# Replacements in a nanobody against a Planctomycetales stress protein

The target, a stress protein from Planctomycetales (possibly one domain of it): MAVQHMVWIRFKPEVSPERIRDHLDNLRSVRDRVPGVVELVIGENFTDRADGYTHGMIVTFNDRASLESYLPHPEHVKAAGPLRDDAQLMAMDIEH

The starting nanobody binder, numbered sequentially along its chain: QVQLQESGGGLVQPGGSLRLSCAASGSSISTYYMGWYRQDPGKGRELVALITRSGSTYYAGSVKGRFTISRDNAKNTVYLEMSSLKPEDTAVYYCNADRIDRSYKYSEFWGQGTQVTVSS

The predicted pose of the binder on its target:
Amino acid sequence: MAVQHMVWIRFKPEVSPERIRDHLDNLRSVRDRVPGVVELVIGENFTDRADGYTHGMIVTFNDRASLESYLPHPEHVKAAGPLRDDAQLMAMDIEH
Amino acid sequence: QVQLQESGGGLVQPGGSLRLSCAASGSSISTYYMGWYRQDPGKGRELVALITRSGSTYYAGSVKGRFTISRDNAKNTVYLEMSSLKPEDTAVYYCNADRIDRSYKYSEFWGQGTQVTVSS
């Protein structure tokens, strides 16, 4: 069963556009650095239904085990760790 | 290309402090994510602290509140201030530089390591 790991990102007001771009670049690099990532897309929200969250990311895996390996993976931690200093995150995981 | 040289390791008693330095040459570190990793014999390297190009930081839970990473781009140097050291902090500490491209290309470089030993 494929897994979609969905992340909503709300950057803190004081975080500069340059710092935001830096985080997005780092997150995009995870696609090629972490085994088991089938697809990764990240972008700026363009509607008004996200309760102030400004960016969204979807990471696709083949199974739950790949998601579980991804979360502690050093390259994921390198991207996600600094992000938590600059943003509020919400995540949801589904199978299909 | 960037070359990295760590210094400041040594023997220290529990509760003590050390300051590790990582001097870079060949290129400016201003475009790099900089990090400190540590390694016990026979184990893989674990991320200890990270500082992004723009100054955001991350710390492993086991060191948060005791270690501080900083960067001085003008001196092309990264530091790890370690306080309240414990025997569990004994390891070889490595400096890491990683430049992440928007096109998913990147370059990653490592120093040769500096030994930190915490023992009474």
């Amino acid at each position: 069963m494929a897994v979609q790991h969905m992340v909503w990102i709300r950057f803190k007001p004081e975080v500069s556009p340059e710092r935001i771009r830096d985080h997005l670049d780092n997150l995009r690099s995870v696609r090629d650095r972490v085994p088991g990532v089938v697809e990764l897309v990240i972008g700026e929200n363009f509607t008004d239904r996200a309760d102030g969250y400004t960016h969204g990311m979807i990471v696709t895996f083949n199974d739950r085990a790949s998601l579980e390996s991804y979360l502690p993976h050093p390259e994921h931690v390198k991207a996600a760790g600094p992000l938590r200093d600059d943003a509020q995150l919400m995540a949801m995981d589904i199978e299909h | 290309q960037v070359q990295l040289q760590e210094s400041g390791g040594g023997l220290v008693q529990p509760g003590g402090s050390l300051r590790l330095s990582c001097a870079a040459s060949g290129s400016s570190i201003s475009t790099y994510y900089m990090g400190w990793y540590r390694q016990d014999p026979g184990k893989g390297r674990e991320l200890v602290a990270l500082i992004t190009r723009s100054g955001s930081t991350y710390y492993a839970g086991s060191v948060k509140g005791r270690f501080t990473i900083s960067r001085d781009n003008a001196k092309n140097t990264v530091y790890l201030e370690m306080s309240s050291l414990k025997p569990e902090d004994t390891a070889v500490y490595y400096c890491n530089a990683d430049r992440i491209d928007r096109s998913y290309k990147y370059s990653e470089f490592w120093g040769q390591g500096t030994q930190v030993t915490v023992s009474s």

Every structure and binding outcome here is computed, not measured.

## Step 1: p.Ser54Thr/p.Tyr104Asn

If we swap in p.Ser54Thr/p.Tyr104Asn, does the binder hold onto the target any differently?

Result: Yes, it is predicted to hold on better, and it replaces the starting design as the baseline.

In the binder's CDR2 loop, Ser54 rests against target Arg19 and hydrogen-bonds to Asp22. Thr54, larger by a methyl group, packs against Glu18, Arg19 and Asp22 and bonds to Arg19 through its backbone. Binder position 104, in CDR3, makes no lasting contact either way. A snugger threonine is a plausible cause, though neither replacement is tested alone.

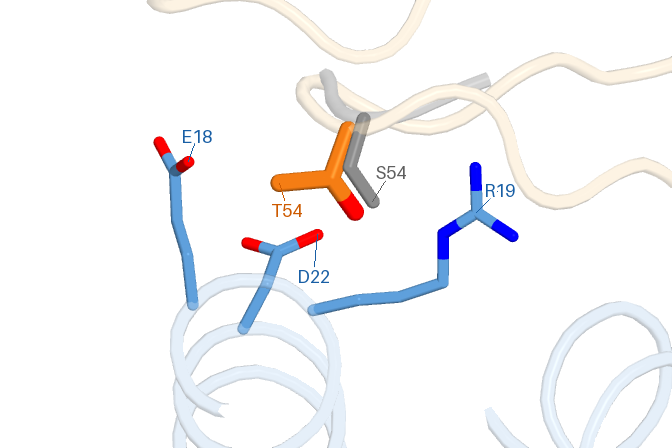
p.Ser54Thr beside target Glu18, Arg19 and Asp22, with the old side chain gray, the new one orange and target residues blue. These views use one predicted model apiece and draw its polar contacts as dashes; the text goes by what most predictions agree on, which may be fewer bonds.

## Step 2: p.Gly55Leu/p.Asp98Thr

Compared with the baseline, does p.Gly55Leu/p.Asp98Thr improve binding?

Result: No, predicted binding declines sharply, and the baseline stays.

The binder's Gly55 (CDR2) only grazes target Arg19, while its Asp98 (CDR3) forms salt bridges with target Arg33 and Lys78. The variant cannot be placed reliably. Threonine lacks the charge for those bridges, and leucine restricts a flexible backbone; either could be responsible.

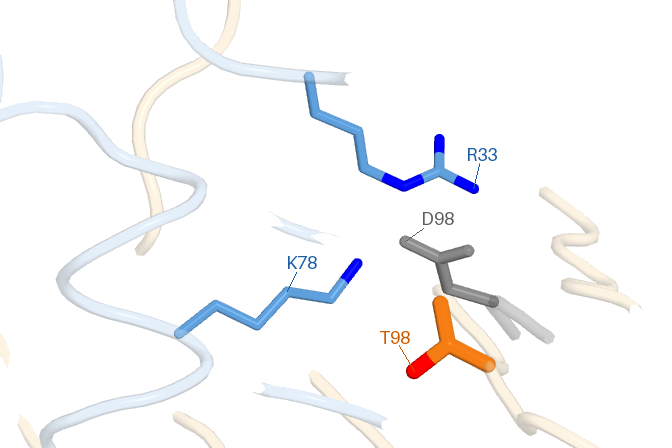
p.Asp98Thr with target Arg33 and Lys78.

## Step 3: p.Tyr33Leu/p.Leu50Arg

Is the p.Tyr33Leu/p.Leu50Arg variant a stronger binder?

Result: No, it is predicted to be much weaker, and both replacements are dropped.

The binder's Tyr33 (CDR1) hydrogen-bonds to target Asp22 and lies against Asp22 and Asn26. Its Leu50 (CDR2) covers target Lys78 and Pro82. No dependable complex emerges for the variant. Leu33 cannot make the side-chain bond, and Arg50 may bring an unwelcome charge to a hydrophobic contact.

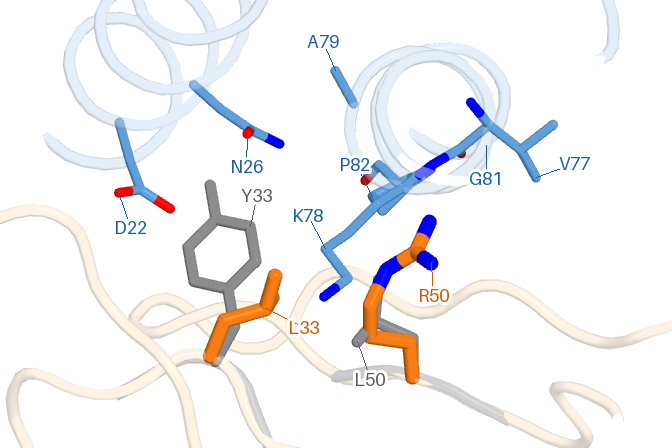
p.Tyr33Leu/p.Leu50Arg laid onto the baseline pose, near target Asp22, Asn26, Lys78 and Pro82.

## Step 4: p.Thr54Gly/p.Gly55Ser

Should we expect p.Thr54Gly/p.Gly55Ser to boost binding?

Result: No, expect a steep decline. The baseline is kept.

Glycine removes the binder side chain that fits against target Glu18, Arg19 and Asp22, while serine adds one next door, where Gly55 just brushes Arg19. The variant's position is uncertain, perhaps through lost packing or a reshaped CDR2 turn.

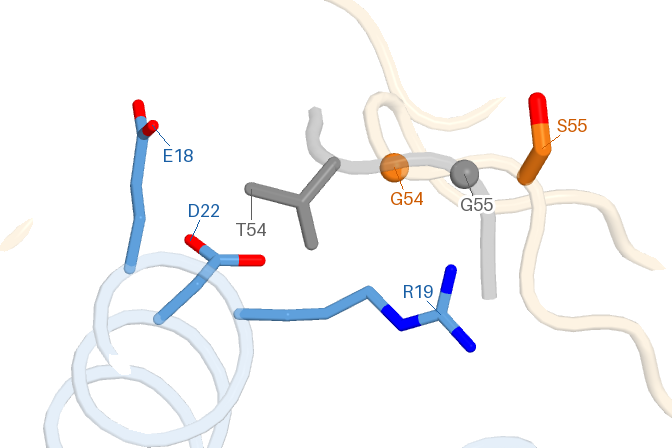
p.Thr54Gly/p.Gly55Ser next to target Glu18, Arg19 and Asp22.

## Step 5: p.Tyr33His/p.Thr54Lys

Suppose someone claims that p.Tyr33His/p.Thr54Lys impairs recognition of the target. True?

Result: True, predicted recognition is badly impaired, so the baseline stands.

Both of the binder's original residues touch target Asp22, and the variant finds no convincing fit. Histidine has a shorter reach than tyrosine. Lysine might suit the target's acidic Glu18 and Asp22, but it is long and would also lie near the positive Arg19. Their effects cannot be separated.

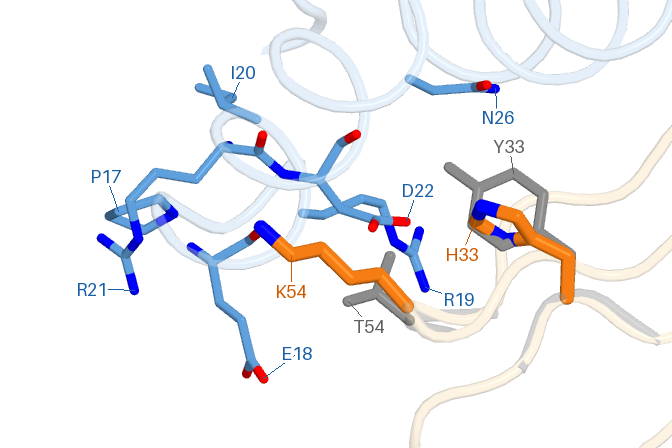
p.Tyr33His/p.Thr54Lys laid onto the baseline pose, near target Glu18, Arg19, Asp22 and Asn26.

## Step 6: p.Thr52Trp/p.Thr54Glu

With p.Thr52Trp/p.Thr54Glu swapped in, does the binder's hold change?

Result: Yes, it is predicted to lose much of its hold, and the pair is discarded.

The binder's Thr52 (CDR2) sits against target Pro82, where tryptophan would need far more room. Glu54 would put a negative charge beside target Glu18 and Asp22. Crowding, repulsion or both may be why the binding arrangement is unresolved.

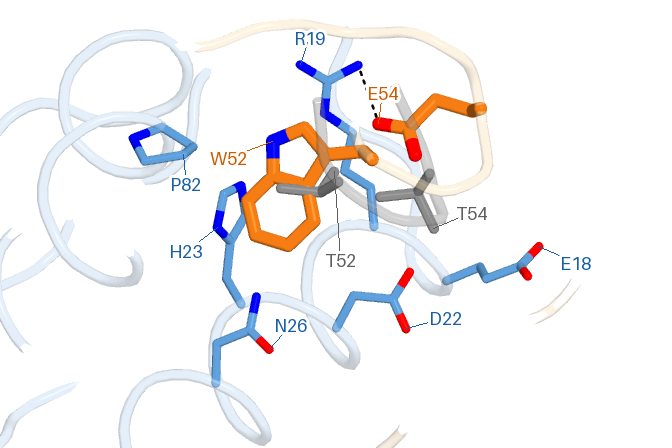
p.Thr52Trp/p.Thr54Glu with target Glu18, Arg19, Asp22 and Pro82.

## Step 7: p.Arg53Ile/p.Tyr58Phe

Does the p.Arg53Ile/p.Tyr58Phe version improve on the baseline's binding?

Result: No, modelled binding falls a long way. Neither replacement is kept.

In CDR2, the binder's Arg53 forms a salt bridge with target Asp22, and Tyr58 lies across target Val77, Gly81 and Pro82. The variant has no trustworthy placement. Phenylalanine keeps the ring whereas isoleucine abolishes the charge, so the missing bridge is the likelier, though unproven, cause.

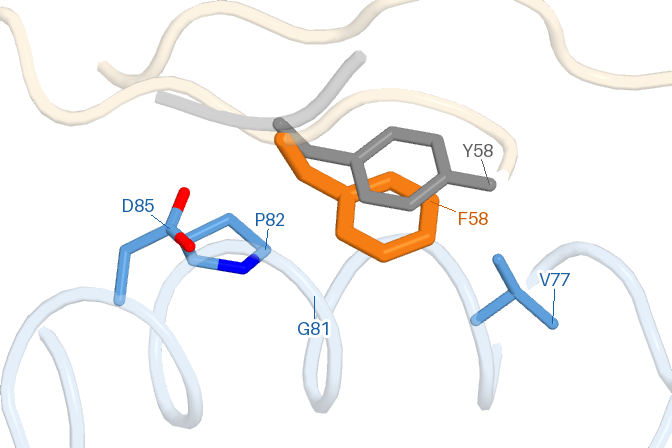
p.Tyr58Phe beside target Val77, Gly81 and Pro82.

## Step 8: p.Ser56Tyr

Does p.Ser56Tyr make a stronger binder?

Result: No, a far weaker one is predicted, and Ser56 stays.

This small CDR2 residue of the binder hydrogen-bonds to target Arg19, His23 and Asp86 while touching Pro82. With tyrosine, the binder docks differently: the ring meets target Gly81 and Arg84, and those bonds are gone. The original niche is probably too tight for a ring, even one carrying a hydroxyl.

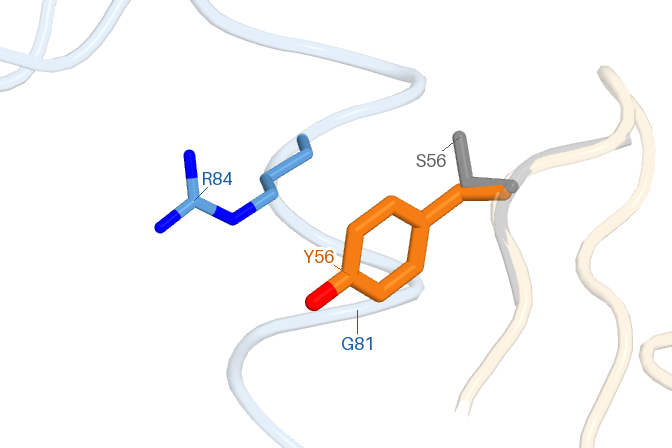
p.Ser56Tyr with target Gly81 and Arg84, the old binder laid onto the new pose.

## Step 9: p.Ser56Leu

Should we expect a boost from p.Ser56Leu?

Result: No, expect a large drop in binding. The baseline is unchanged.

Leucine is bulkier than the binder's serine and cannot reproduce its side-chain bonds to target Arg19, His23 and Asp86. No clear docking is found. Together with the tyrosine result, this suggests that the position needs something small and polar.

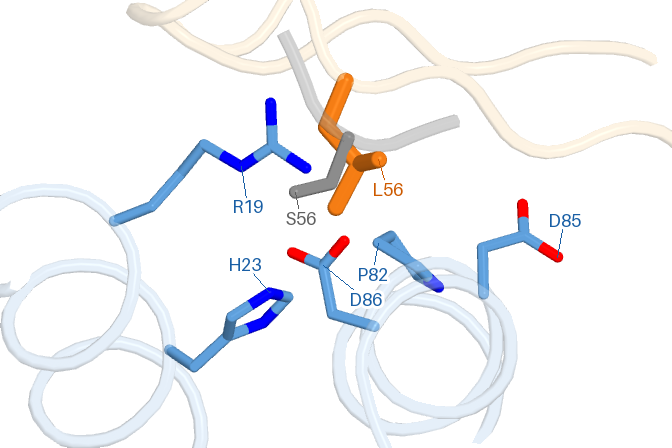
p.Ser56Leu among target Arg19, His23, Pro82 and Asp86.

## Step 10: p.Thr52His

Is it true that p.Thr52His would impair recognition?

Result: True, predicted recognition suffers greatly, and Thr52 is retained.

The binder's threonine simply packs against target Pro82, yet replacing it alone leaves the complex poorly defined. Histidine, like the earlier tryptophan, puts a ring where a compact side chain sits, so lack of room is a reasonable inference.

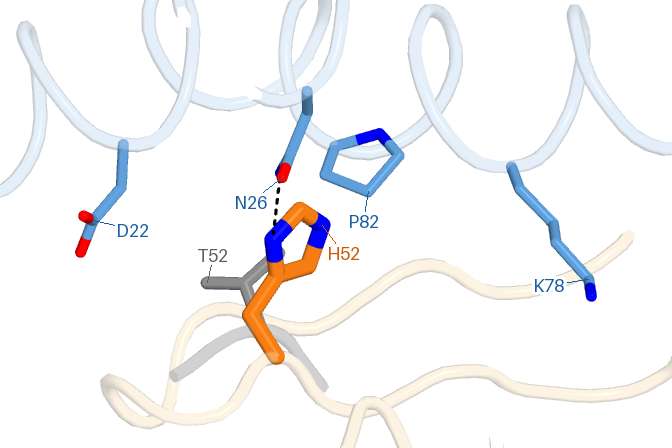
p.Thr52His with target Asp22, Asn26, Lys78 and Pro82.

## Step 11: p.Tyr33Trp/p.Ile100Leu

If we swap in p.Tyr33Trp/p.Ile100Leu, does the binder hold on any differently?

Result: Yes, its predicted hold is much poorer, so the baseline remains.

The binder's Trp33 keeps tyrosine's hydrogen bond to target Asp22 and its packing against Asp22 and Asn26, and also reaches Lys78 and Pro82. In CDR3, Leu100 touches target Asn26 just as isoleucine does. These contacts do not explain the decline; touching more of the target is no guarantee of improvement.

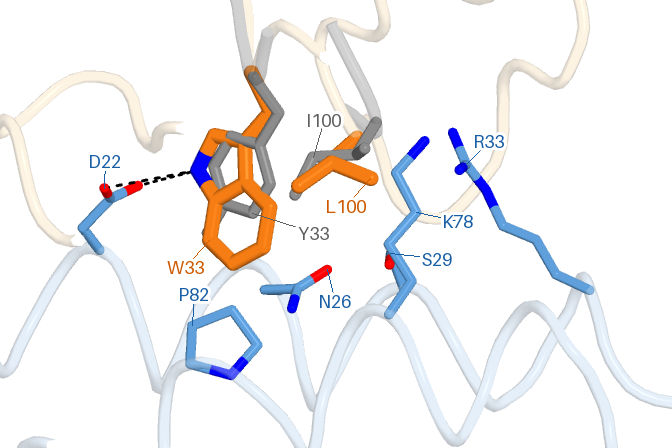
p.Tyr33Trp/p.Ile100Leu near target Asp22, Asn26, Lys78 and Pro82.

## Step 12: p.Thr54Arg/p.Ser56Lys

Against the baseline, does p.Thr54Arg/p.Ser56Lys give improved binding?

Result: No, computed binding declines heavily, and the variant is set aside.

The binder's Thr54 and Ser56 both hydrogen-bond to target Arg19. Their replacements are long and positive, and the variant settles nowhere with certainty. Although target Glu18, Asp22 and Asp86 offer opposite charges, bulk or repulsion from Arg19 may outweigh that attraction.

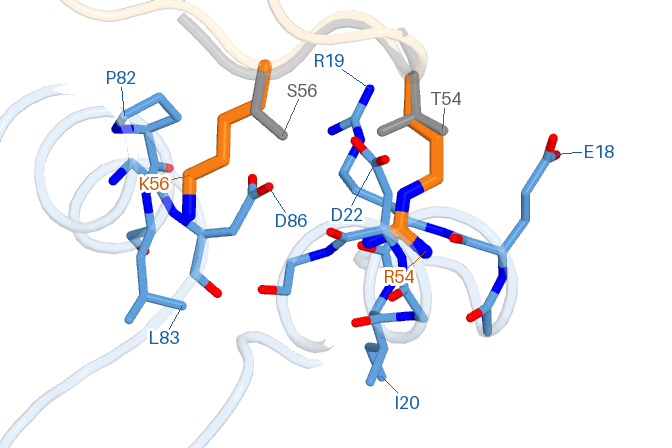
p.Thr54Arg/p.Ser56Lys laid onto the baseline pose, near target Glu18, Arg19, Asp22 and Asp86.

## Step 13: p.Gly55Glu/p.Tyr58Ile

Is p.Gly55Glu/p.Tyr58Ile a stronger binder than the baseline?

Result: No, it is expected to be far weaker and is not carried forward.

Isoleucine removes the binder's flat ring from target Val77, Gly81 and Pro82. Glutamate displaces the glycine that skims target Arg19 and may help CDR2 turn. Either could account for the lack of a credible docked structure.

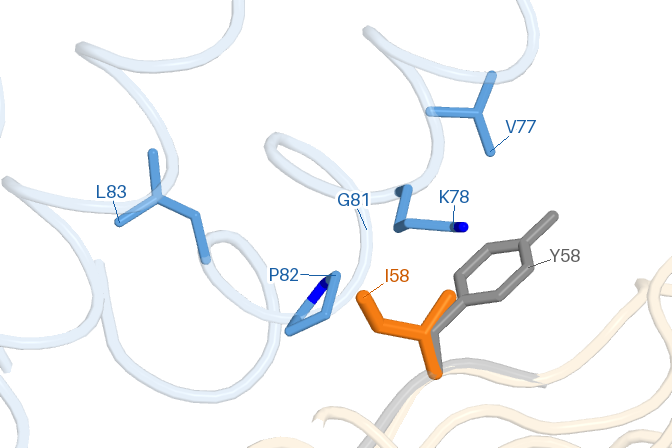
p.Tyr58Ile laid onto the baseline pose, with target Val77, Gly81 and Pro82.

## Step 14: p.Tyr33Asn/p.Ser107Thr

Should we expect p.Tyr33Asn/p.Ser107Thr to boost binding?

Result: Yes, a large boost is predicted, and this variant becomes the baseline.

The binder's Asn33 gives up tyrosine's packing and its bond to target Asp22, hydrogen-bonding to Asn26 instead, amide to amide. In CDR3, Ser107 has only a glancing contact with target Arg33, and Thr107 has no steady one.

Other binder residues adjust. Arg53 gains a salt bridge to target Glu18, Asn96 bonds to Lys78, and Ile100 moves from Asn26 to Ser29. Asp98 loses its bridge to target Arg33 but escapes the like-charged Glu75. Removing the ring may let the loops settle better, though the threonine's share is unknown.

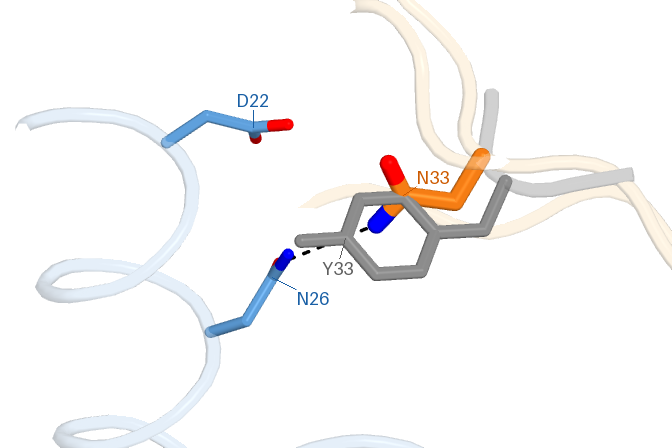
p.Tyr33Asn beside target Asp22 and Asn26.

## Step 15: p.Asn33Arg

Someone states that p.Asn33Arg would impair recognition. True?

Result: Not true; predicted recognition improves, and Arg33 joins the baseline.

The binder's new arginine trades the bond to target Asn26 for packing against Lys78, despite their shared positive charge. Binder Tyr37 and Asn96 lose their hydrogen bonds to Lys78, Tyr106 loses one to the target's own Arg33, and Asp98 again approaches Glu75. Packing between the long side chains may help, but the contacts do not readily explain the gain.

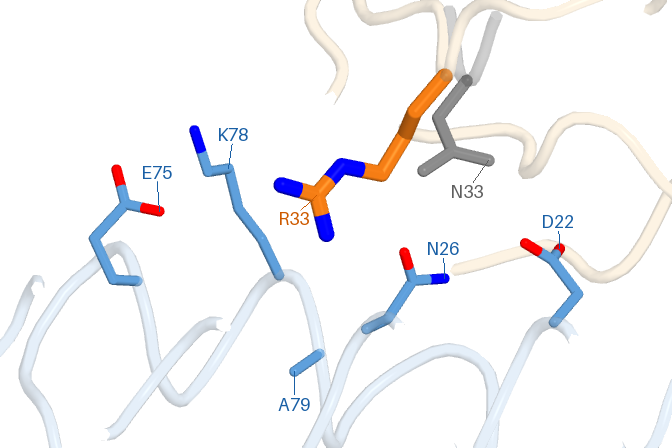
p.Asn33Arg with target Asp22, Asn26, Glu75 and Lys78.

## Step 16: p.Arg33Pro

With p.Arg33Pro swapped in, does the binder hold on any differently?

Result: Yes, its predicted hold weakens drastically, so Arg33 stays.

Proline lacks the reach of the binder's arginine toward target Lys78 and the hydrogen bonding of the earlier asparagine. It also constrains the backbone and may distort CDR1. The variant cannot be located on the target with any assurance.

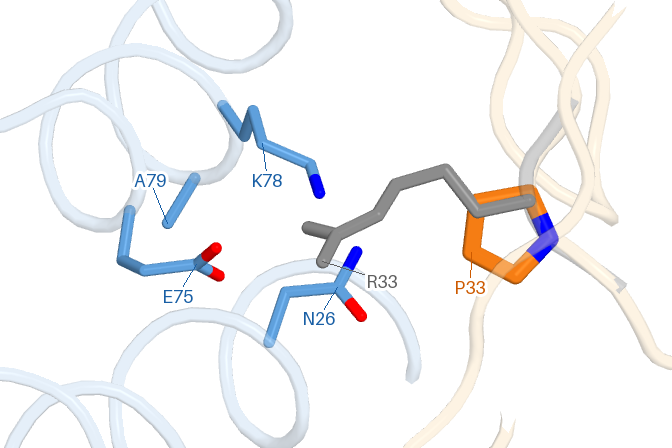
p.Arg33Pro near target Asn26, Glu75 and Lys78.

## The resulting design

The best design comes from step 15 and carries p.Tyr33Arg/p.Ser54Thr/p.Tyr104Asn/p.Ser107Thr. It is predicted to bind far better than the start, with a confidently modelled interface.

Its sequence: QVQLQESGGGLVQPGGSLRLSCAASGSSISTYRMGWYRQDPGKGRELVALITRTGSTYYAGSVKGRFTISRDNAKNTVYLEMSSLKPEDTAVYYCNADRIDRSNKYTEFWGQGTQVTVSS

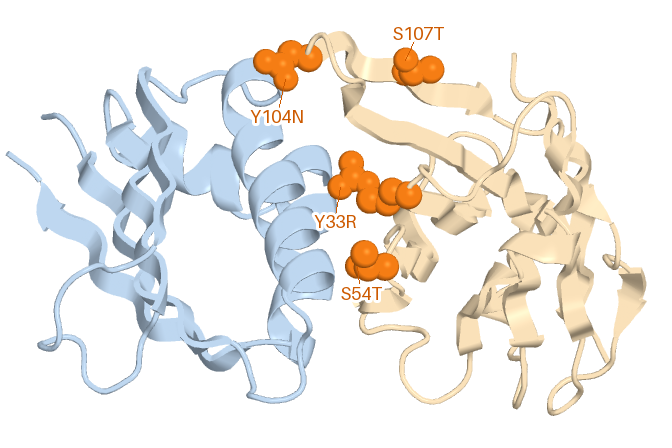
The whole final complex, with the target pale blue, the binder pale orange and side chains that differ from the start as orange spheres.

## What this target wants from a binder

The predictions favor a closely fitting CDR2 on the target's helices. Binder Arg53 supplies a positive charge for target Glu18 and Asp22, and compact, polar Thr54 nestles against Glu18, Arg19 and Asp22. Small Ser56 hydrogen-bonds to target His23 and Asp86. Binder Leu50, Thr52 and aromatic Tyr58 provide packing around target Pro82.

Target Lys78 is another focus, met by the binder's acidic Asp98, hydrogen-bonding Tyr106 and Arg33, while binder Ile100 rests on target Ser29. At binder position 33, the predictions prefer arginine to asparagine, and the asparagine design to its tyrosine predecessor.

The clearest things to avoid in the binder, each tested alone, are bulky residues at 56, histidine at 52 and proline at 33. Designs that put a charge or glycine at 54, or replace Leu50, Arg53, Gly55, Tyr58 or Asp98, are also predicted to bind much worse, but those replacements all come in pairs, so individual blame remains uncertain.